# Mutational analysis of a nanobody designed against a Micrococcaceae antitoxin-domain protein

The target was an antitoxin Xre/MbcA/ParS-like toxin-binding domain-containing protein from Micrococcaceae.

Target sequence: MSMISVGQAYRETSRMDIHTVARELNEALGPTLVAVLAGVRDRKLPGKWAKPDGVSPRHESERRLKTAHRVWRSLSQSTDAHIARSWFISLNPLLDETAPVEALNAGMDRAVLEAAAAYLADAHDI

Starting nanobody (VHH), numbered sequentially along the chain: QVQLVETGGGLVQAGGSLRLSCAASGRTSRILFIAWFRQAPGTEREFVALIFRGGIELYADSVKGRFVISRDNDKNMAYLQMNSLKSEDTAIYYCGARLAGYDLSDNLVPSINYWGQGTQVTVSS

Backbone model:
Amino acid sequence: MSMISVGQAYRETSRMDIHTVARELNEALGPTLVAVLAGVRDRKLPGKWAKPDGVSPRHESERRLKTAHRVWRSLSQSTDAHIARSWFISLNPLLDETAPVEALNAGMDRAVLEAAAAYLADAHDI
Amino acid sequence: QVQLVETGGGLVQAGGSLRLSCAASGRTSRILFIAWFRQAPGTEREFVALIFRGGIELYADSVKGRFVISRDNDKNMAYLQMNSLKSEDTAIYYCGARLAGYDLSDNLVPSINYWGQGTQVTVSS
């Protein structure tokens, strides 16, 4: 059995269209949390992004969505969906005691990826 | 483990302003965000605004530009400044708290772990 790394999840997300990325994130985290992590104030935008013929997110939101999706794929495939969701809303010491959804809102994509990698490494070592 | 108490409700003329306060006590260190909801007679409770510990704010479309949510983390307070009030803003306003961490009961709207008792806001013509 192998666990998907954050690097492998990056390659998988890069092949997906952004509307599919948004749909999967909405199903995983709910559109309110997706709006937060994407840095938008409109709770309806994640639903519009999720439609195959819908509006596309702006560059800043697209970047955050792709980062979140990489982390989601890595966590959910290494644990389960409930644990992966909980990680996104748990206060994280590597993110200055903020939740990953907040850190993504602040544009801290690298820090979130590193926190996810650390989480996966710690779970693996036990 | 968290208690919430709303204050600041009352009667106000249309076009006027009110400021609601939500005091949180108990084990408040795990609160991820505080949110305001409202409920008019014969309707379901509807989302108004929320604010994360770190200051991220979200608003319902019906209140954008008129309402401002804020918080004072040191005092465990959240505030809802309501400006340009309309008769359709008449409702019982509830604050709620969502805790950080694992939660099995999530849905498409923000889920709330603890609720206050509510405070009445009445906007007269």

All structures and changes in binding were computed, and none was measured experimentally.

## Trial 1

Mutating binder leucine 32 to methionine (CDR1) and arginine 53 to tryptophan (CDR2) made predicted binding far weaker than in the starting design. Leu32 had rested against target Ile89, and Arg53 against target Leu91, but the variant could not be placed reliably. The new side chains may have fitted this hydrophobic patch poorly. The starting design remained the running best.

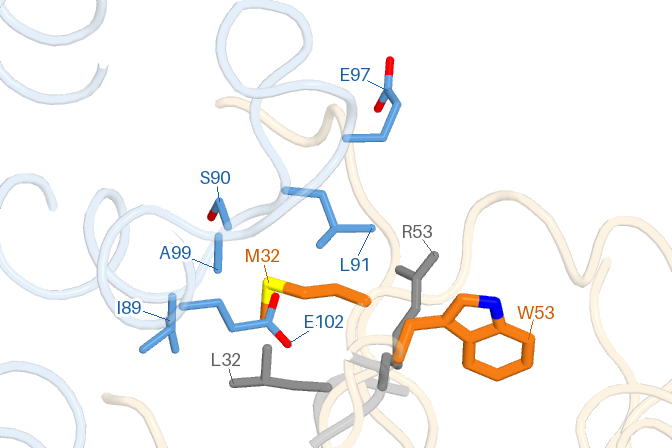
Leucine 32 to methionine and arginine 53 to tryptophan near target Ile89 and Leu91, with old side chains gray, new ones orange and target residues blue. Here and below, any dashes link polar atoms that lie close in one sampled model; a bond that most other predictions lack is treated as absent in the text.

## Trial 2

With binder leucine 32 changed to proline and, in CDR3, leucine 104 to valine and aspartate 106 to glutamate, predicted affinity decreased. Pro32 only grazed target Ile89 and Leu91, Glu106 lacked the aspartate's salt bridge to target Arg85, and position 104 stayed unengaged. The binder also shifted, and its Gly101 lost a main-chain hydrogen bond to target Ile89. Any of these losses could have contributed.

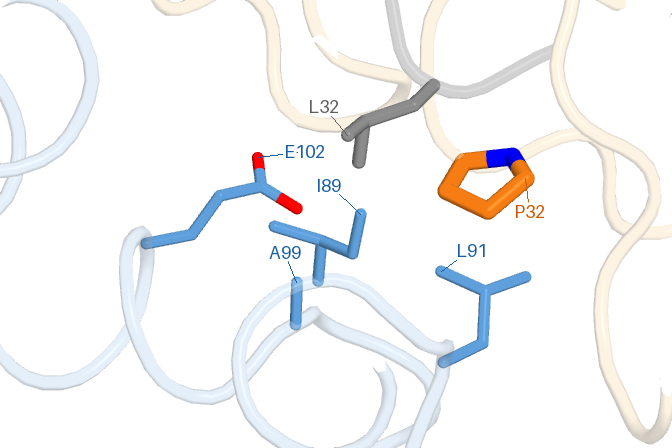
Leucine 32 to proline, with target Ile89 and Leu91.

## Trial 3

Changing binder glycine 54 to glutamate, isoleucine 56 to methionine and aspartate 106 to histidine decreased predicted affinity sharply. In CDR2, the Gly54 backbone had hydrogen-bonded to target Glu102, while Ile56 lay against target Val36, Glu102 and Asn105. No dependable complex emerged for the variant. A new carboxylate beside Glu102 was plausibly repulsive, although the other mutations may also have mattered.

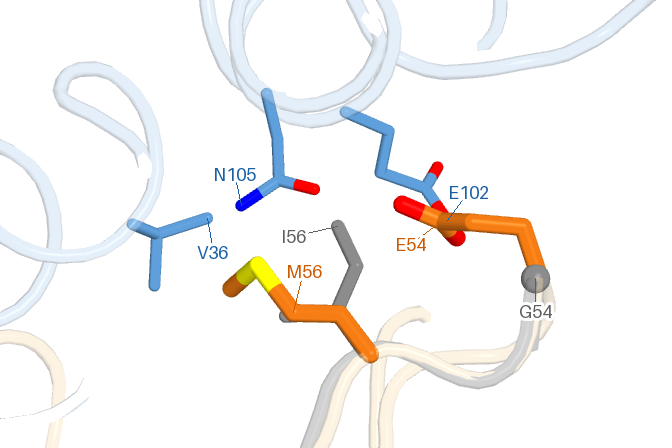
Isoleucine 56 to methionine and glycine 54 to glutamate, overlaid on the earlier pose, with target Val36, Glu102 and Asn105.

## Trial 4

Binder arginine 53 to glycine and proline 110 to lysine (CDR3) together gave stronger predicted binding. Gly53 gave up the arginine's contact with target Leu91 and only brushed target Glu102, while Lys110 lost the proline's faint contact with target Thr32. The gains arose elsewhere: binder Asp103 hydrogen-bonded to target His82, and binder Leu108 settled against Thr32. Removing a long side chain or a rigid proline may have let the loops seat better. This variant became the running best.

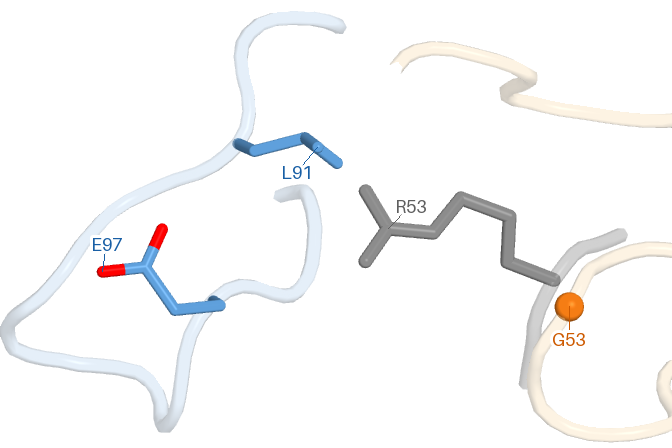
Arginine 53 to glycine, with target Leu91 and Glu97.

## Trial 5

When binder leucine 32 was mutated to histidine and glycine 53 to lysine, predicted binding became much weaker. The variant's orientation was uncertain, so its contacts could not be assigned. Histidine put a polar ring where leucine had covered target Ile89, and lysine restored a long side chain near target Glu102. Either could have disturbed the fit.

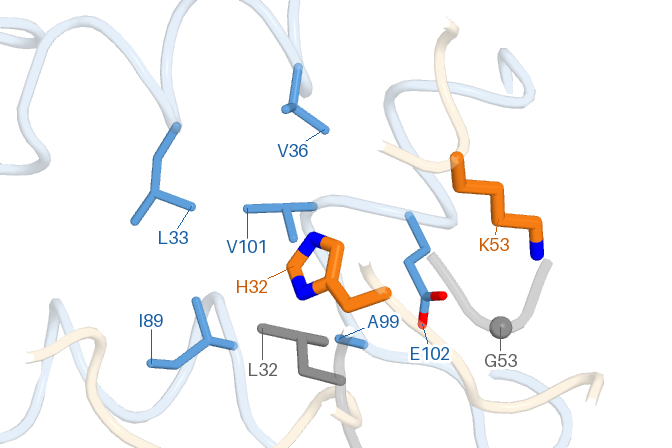
Leucine 32 to histidine and glycine 53 to lysine, with target Ile89 and Glu102.

## Trial 6

The single binder mutation of leucine 104 to phenylalanine increased predicted affinity greatly. Leu104 had made no persistent contact, whereas the phenyl ring lay against target Leu33 and Ile89, both in helices. Nearby, binder Asp106 gained contacts with target Gly30 and Pro31 and a hydrogen bond to the backbone of target Thr32. The larger, flat side chain probably reached hydrophobic surface that leucine had missed, anchoring CDR3. Phe104 was carried into the new running best.

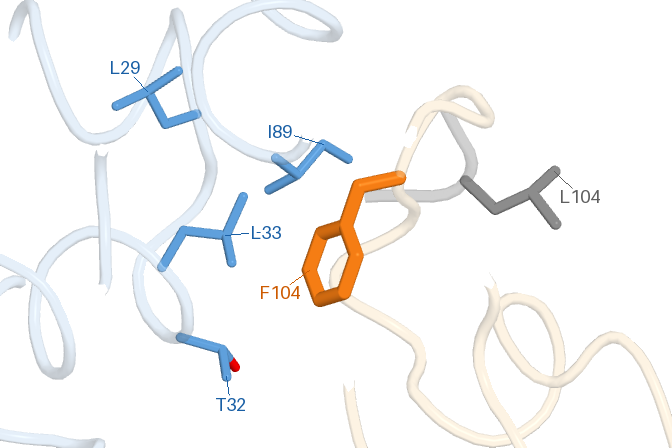
Leucine 104 to phenylalanine, with target Leu29, Thr32, Leu33 and Ile89.

## Trial 7

Binder serine 29 to arginine, glutamate 57 to proline and aspartate 103 to threonine, one in each CDR, weakened predicted binding. Pro57 still touched target Arg41 but could not form the glutamate's salt bridge. Position 29 stayed marginal at target Leu91, and position 103 exchanged a slight contact with target Ser86 for one with target His82. Proline may also have constrained CDR2, but its effect was not isolated.

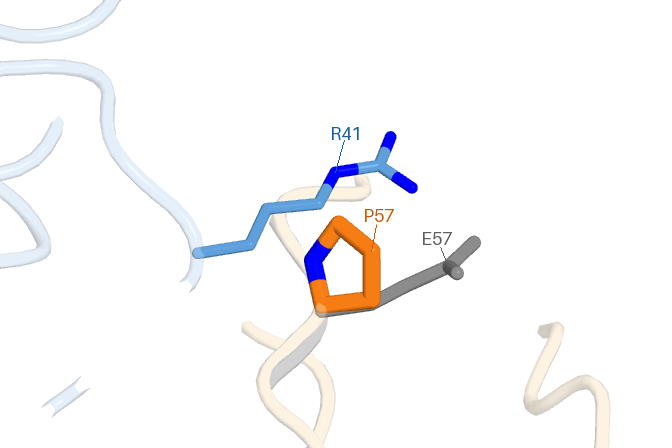
Glutamate 57 to proline beside target Arg41.

## Trial 8

After binder arginine 30 was changed to histidine, glutamate 57 to tyrosine and tyrosine 102 to alanine, predicted affinity decreased. Tyr57 replaced the salt bridge to target Arg41 with packing and a backbone hydrogen bond. His30 lost a glancing contact with target Leu91, and position 102 remained peripheral. Binder Phe104 moved from target Leu33 and Ile89 to Ala28, Leu29 and Arg85, and binder Asp106 left target Gly30, suggesting a less favorable seating of CDR3.

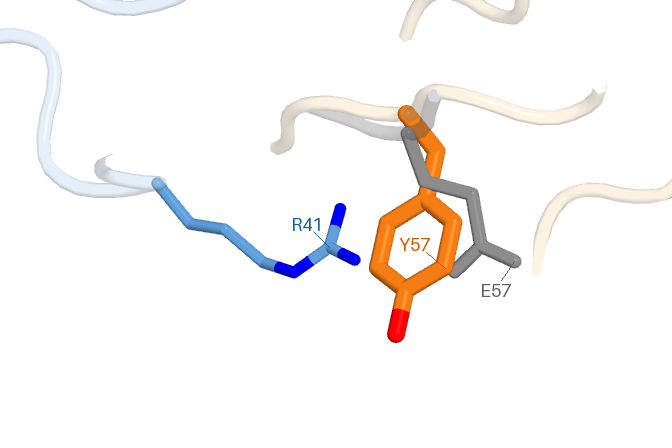
Glutamate 57 to tyrosine beside target Arg41.

## Trial 9

In binder CDR2, leucine 58 to aspartate and tyrosine 59 to phenylalanine caused a large decrease in predicted affinity. Leu58 had nestled among target Val36, Arg41 and Arg43, whereas Tyr59 only skimmed Arg41. The variant had no reliable binding mode. Lost nonpolar contact at position 58 seemed the likelier cause, even though the neighboring arginines might have been expected to welcome an acid.

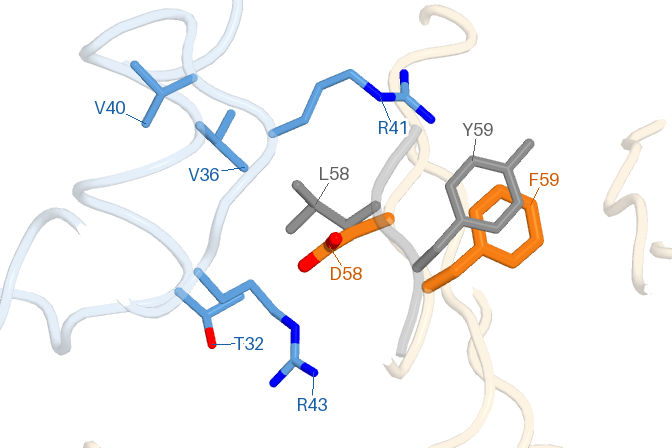
Leucine 58 to aspartate and tyrosine 59 to phenylalanine, with target Val36, Arg41 and Arg43.

## Trial 10

Combining binder isoleucine 56 to histidine, tyrosine 102 to valine and aspartate 103 to glutamine made predicted binding far weaker. His56 kept target Val36 and Asn105, lost Glu102, reached Gly39 and Val40, and hydrogen-bonded to Asn105 and the Val40 backbone. Positions 102 and 103 stayed marginal. Binder Asp61 gained packing with target Lys44, while binder Asp106 lost packing with target Thr32. These contacts did not readily explain so large a decline.

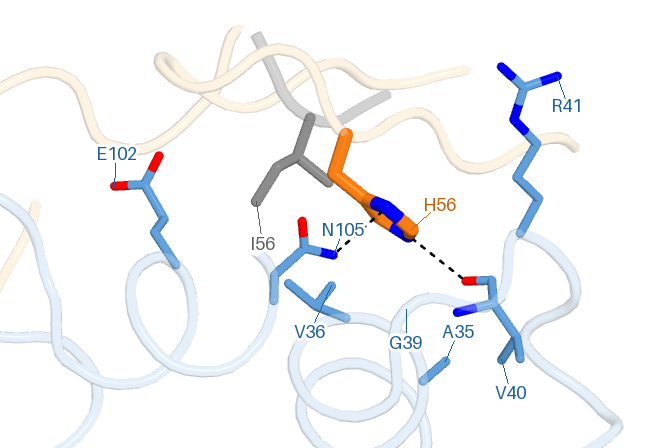
Isoleucine 56 to histidine, with target Val36, Val40, Glu102 and Asn105.

## Trial 11

On its own, binder leucine 108 to glutamate decreased predicted affinity steeply. This CDR3 leucine had lain against target Thr32 and Arg43, and the glutamate instead formed a hydrogen bond to the former and a salt bridge to the latter. However, binder Asp106 lost its hydrogen bonds to Thr32 and its contact with target Pro31. The acids may have competed for Thr32, with the new polar bonds failing to repay the lost packing.

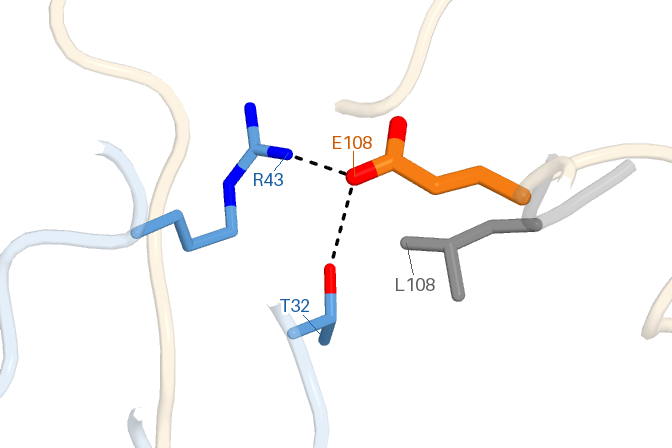
Leucine 108 to glutamate, with target Thr32 and Arg43.

## Trial 12

Binder leucine 32 to tyrosine, isoleucine 56 to leucine and phenylalanine 104 to tyrosine yielded much weaker predicted binding. Leu32 and Phe104 had both met target Ile89, and Ile56 had covered target Val36, but the variant could not be positioned with confidence. Added bulk and hydroxyl groups may have been poorly tolerated around Ile89, though no mutation could be singled out.

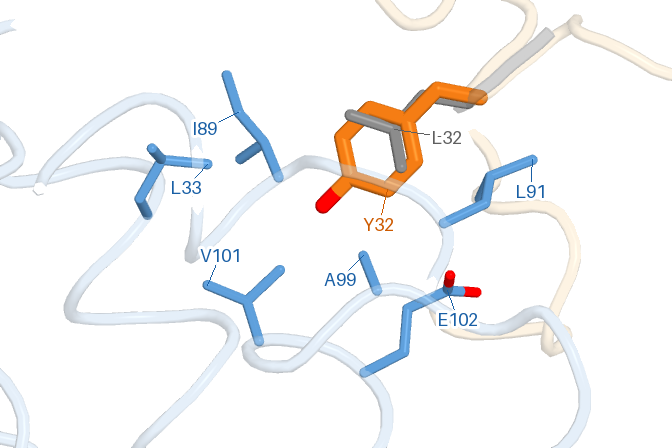
Leucine 32 to tyrosine, overlaid on the earlier pose, with target Leu33, Ile89 and Leu91.

## Trial 13

Mutating binder arginine 30 to serine, alanine 100 to glycine and aspartate 103 to valine left predicted affinity essentially unchanged. Positions 30 and 103 made only slight contacts before and after. Gly100 gave up the alanine's contact with target Leu91 and merely grazed target Ile89, suggesting that the methyl group was dispensable or its loss was offset. The running best was retained.

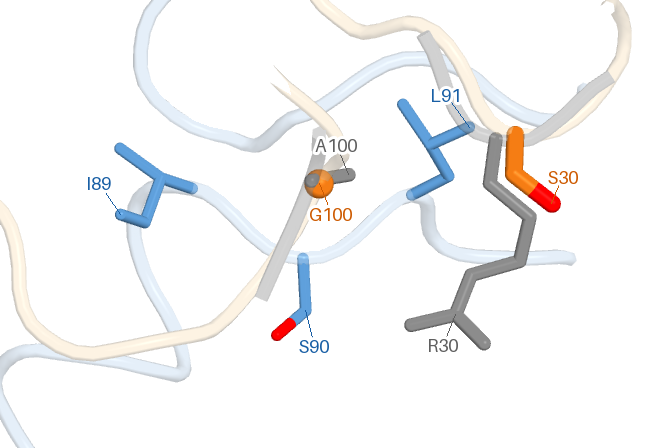
Alanine 100 to glycine and arginine 30 to serine, with target Ile89, Ser90 and Leu91.

## Trial 14

With binder tyrosine 102 mutated to alanine and serine 105 to aspartate, predicted binding was about the same. Tyr102 had only brushed target Ser86, Ala102 lightly touched Ser86 and Ile89, and position 105 engaged the target in neither form. The aromatic ring thus appeared to add little, pointing to the other mutations as the source of the decline in trial 8. Neither change was kept.

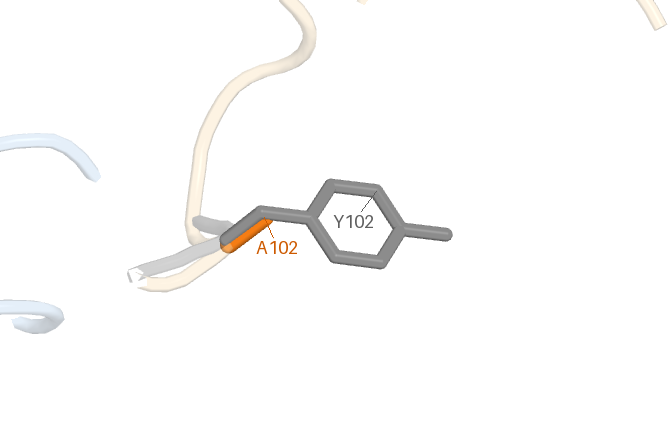
Tyrosine 102 to alanine, with no target residue near enough to be drawn.

## Trial 15

Changing binder glycine 54 to arginine, glutamate 57 to threonine and arginine 98 to methionine increased predicted affinity. Arg54 kept the backbone hydrogen bond to target Glu102, lay along target Thr98 and Glu102, and hydrogen-bonded to Thr98. Thr57 lost the salt bridge to target Arg41, which was therefore apparently not essential, and binder position 98 stayed marginal at target Ile89.

Elsewhere, binder Gly53 and Phe104 gained backbone hydrogen bonds to target Glu102 and Arg85, respectively, and binder Asp61 was no longer near the like-charged target Asp42. Phe104 lost packing with target Ile89, as did binder Asp106 with target Thr32. A basic side chain on this acidic stretch plausibly helped, but it was not tested alone. The variant became the running best.

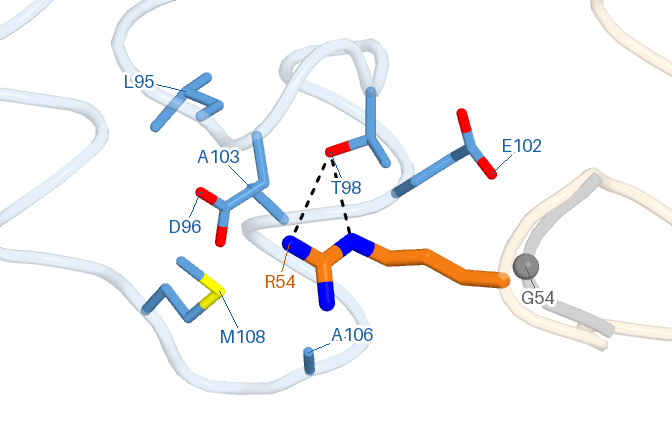
Glycine 54 to arginine, with target Asp96, Thr98 and Glu102.

## Trial 16

Binder isoleucine 56 to leucine, this time alone, weakened predicted binding. Leu56 still met target Val36 and Asn105 but no longer rested on Glu102. Because these residues are isomers, the site probably favored the β-branched shape of isoleucine. The mutation was not kept.

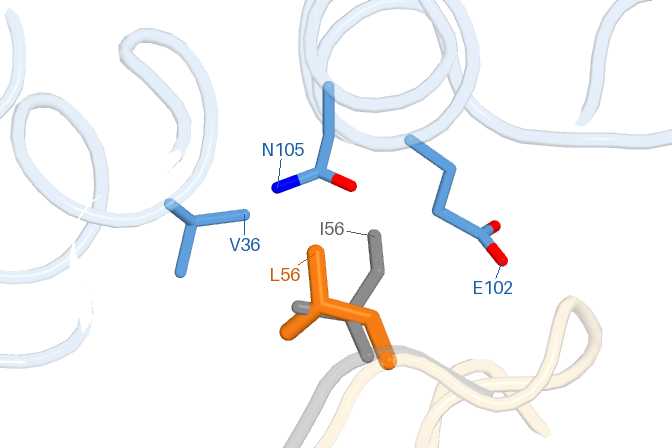
Isoleucine 56 to leucine, with target Val36, Glu102 and Asn105.

## Final design and target preferences

The overall best design came from trial 15, with far stronger predicted binding than the start. It carried arginine 53 to glycine, glycine 54 to arginine, glutamate 57 to threonine, arginine 98 to methionine, leucine 104 to phenylalanine and proline 110 to lysine, and its interface was modelled with confidence.

Final sequence: QVQLVETGGGLVQAGGSLRLSCAASGRTSRILFIAWFRQAPGTEREFVALIFGRGITLYADSVKGRFVISRDNDKNMAYLQMNSLKSEDTAIYYCGAMLAGYDFSDNLVKSINYWGQGTQVTVSS

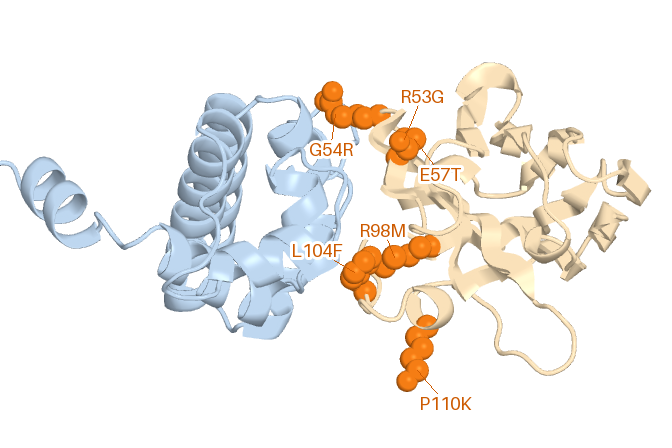
The final complex, with the target pale blue, the binder pale orange and side chains differing from the start as orange spheres.

The predictions favored well-fitted nonpolar side chains against the target's helices: binder Phe104 on Thr32 and Leu33, Leu32 on Ile89, Ile56 on Val36, Glu102 and Asn105, and Leu58 on Val36 and the nearby loop arginines. Phenylalanine at binder position 104 gave the clearest gain, while isoleucine was preferred to leucine at 56, and leucine to glutamate at 108.

Around this core, the favored design bonded binder Gly53 and Arg54 to target Glu102, the binder Gly101 backbone to target Ser86 and Ile89, binder Asp106 to target Thr32, and framework Asp61 to target Lys44. Binder positions 30, 100, 102, 103 and 105 appeared more tolerant.

The predictions disfavored acids at binder positions 54, 58 and 108 and replacement of Leu32 or Asp106, although of these only the change at 108 was isolated. They also disfavored variants that traded a fitted hydrophobic side chain for a polar one, even when new hydrogen bonds or a salt bridge formed.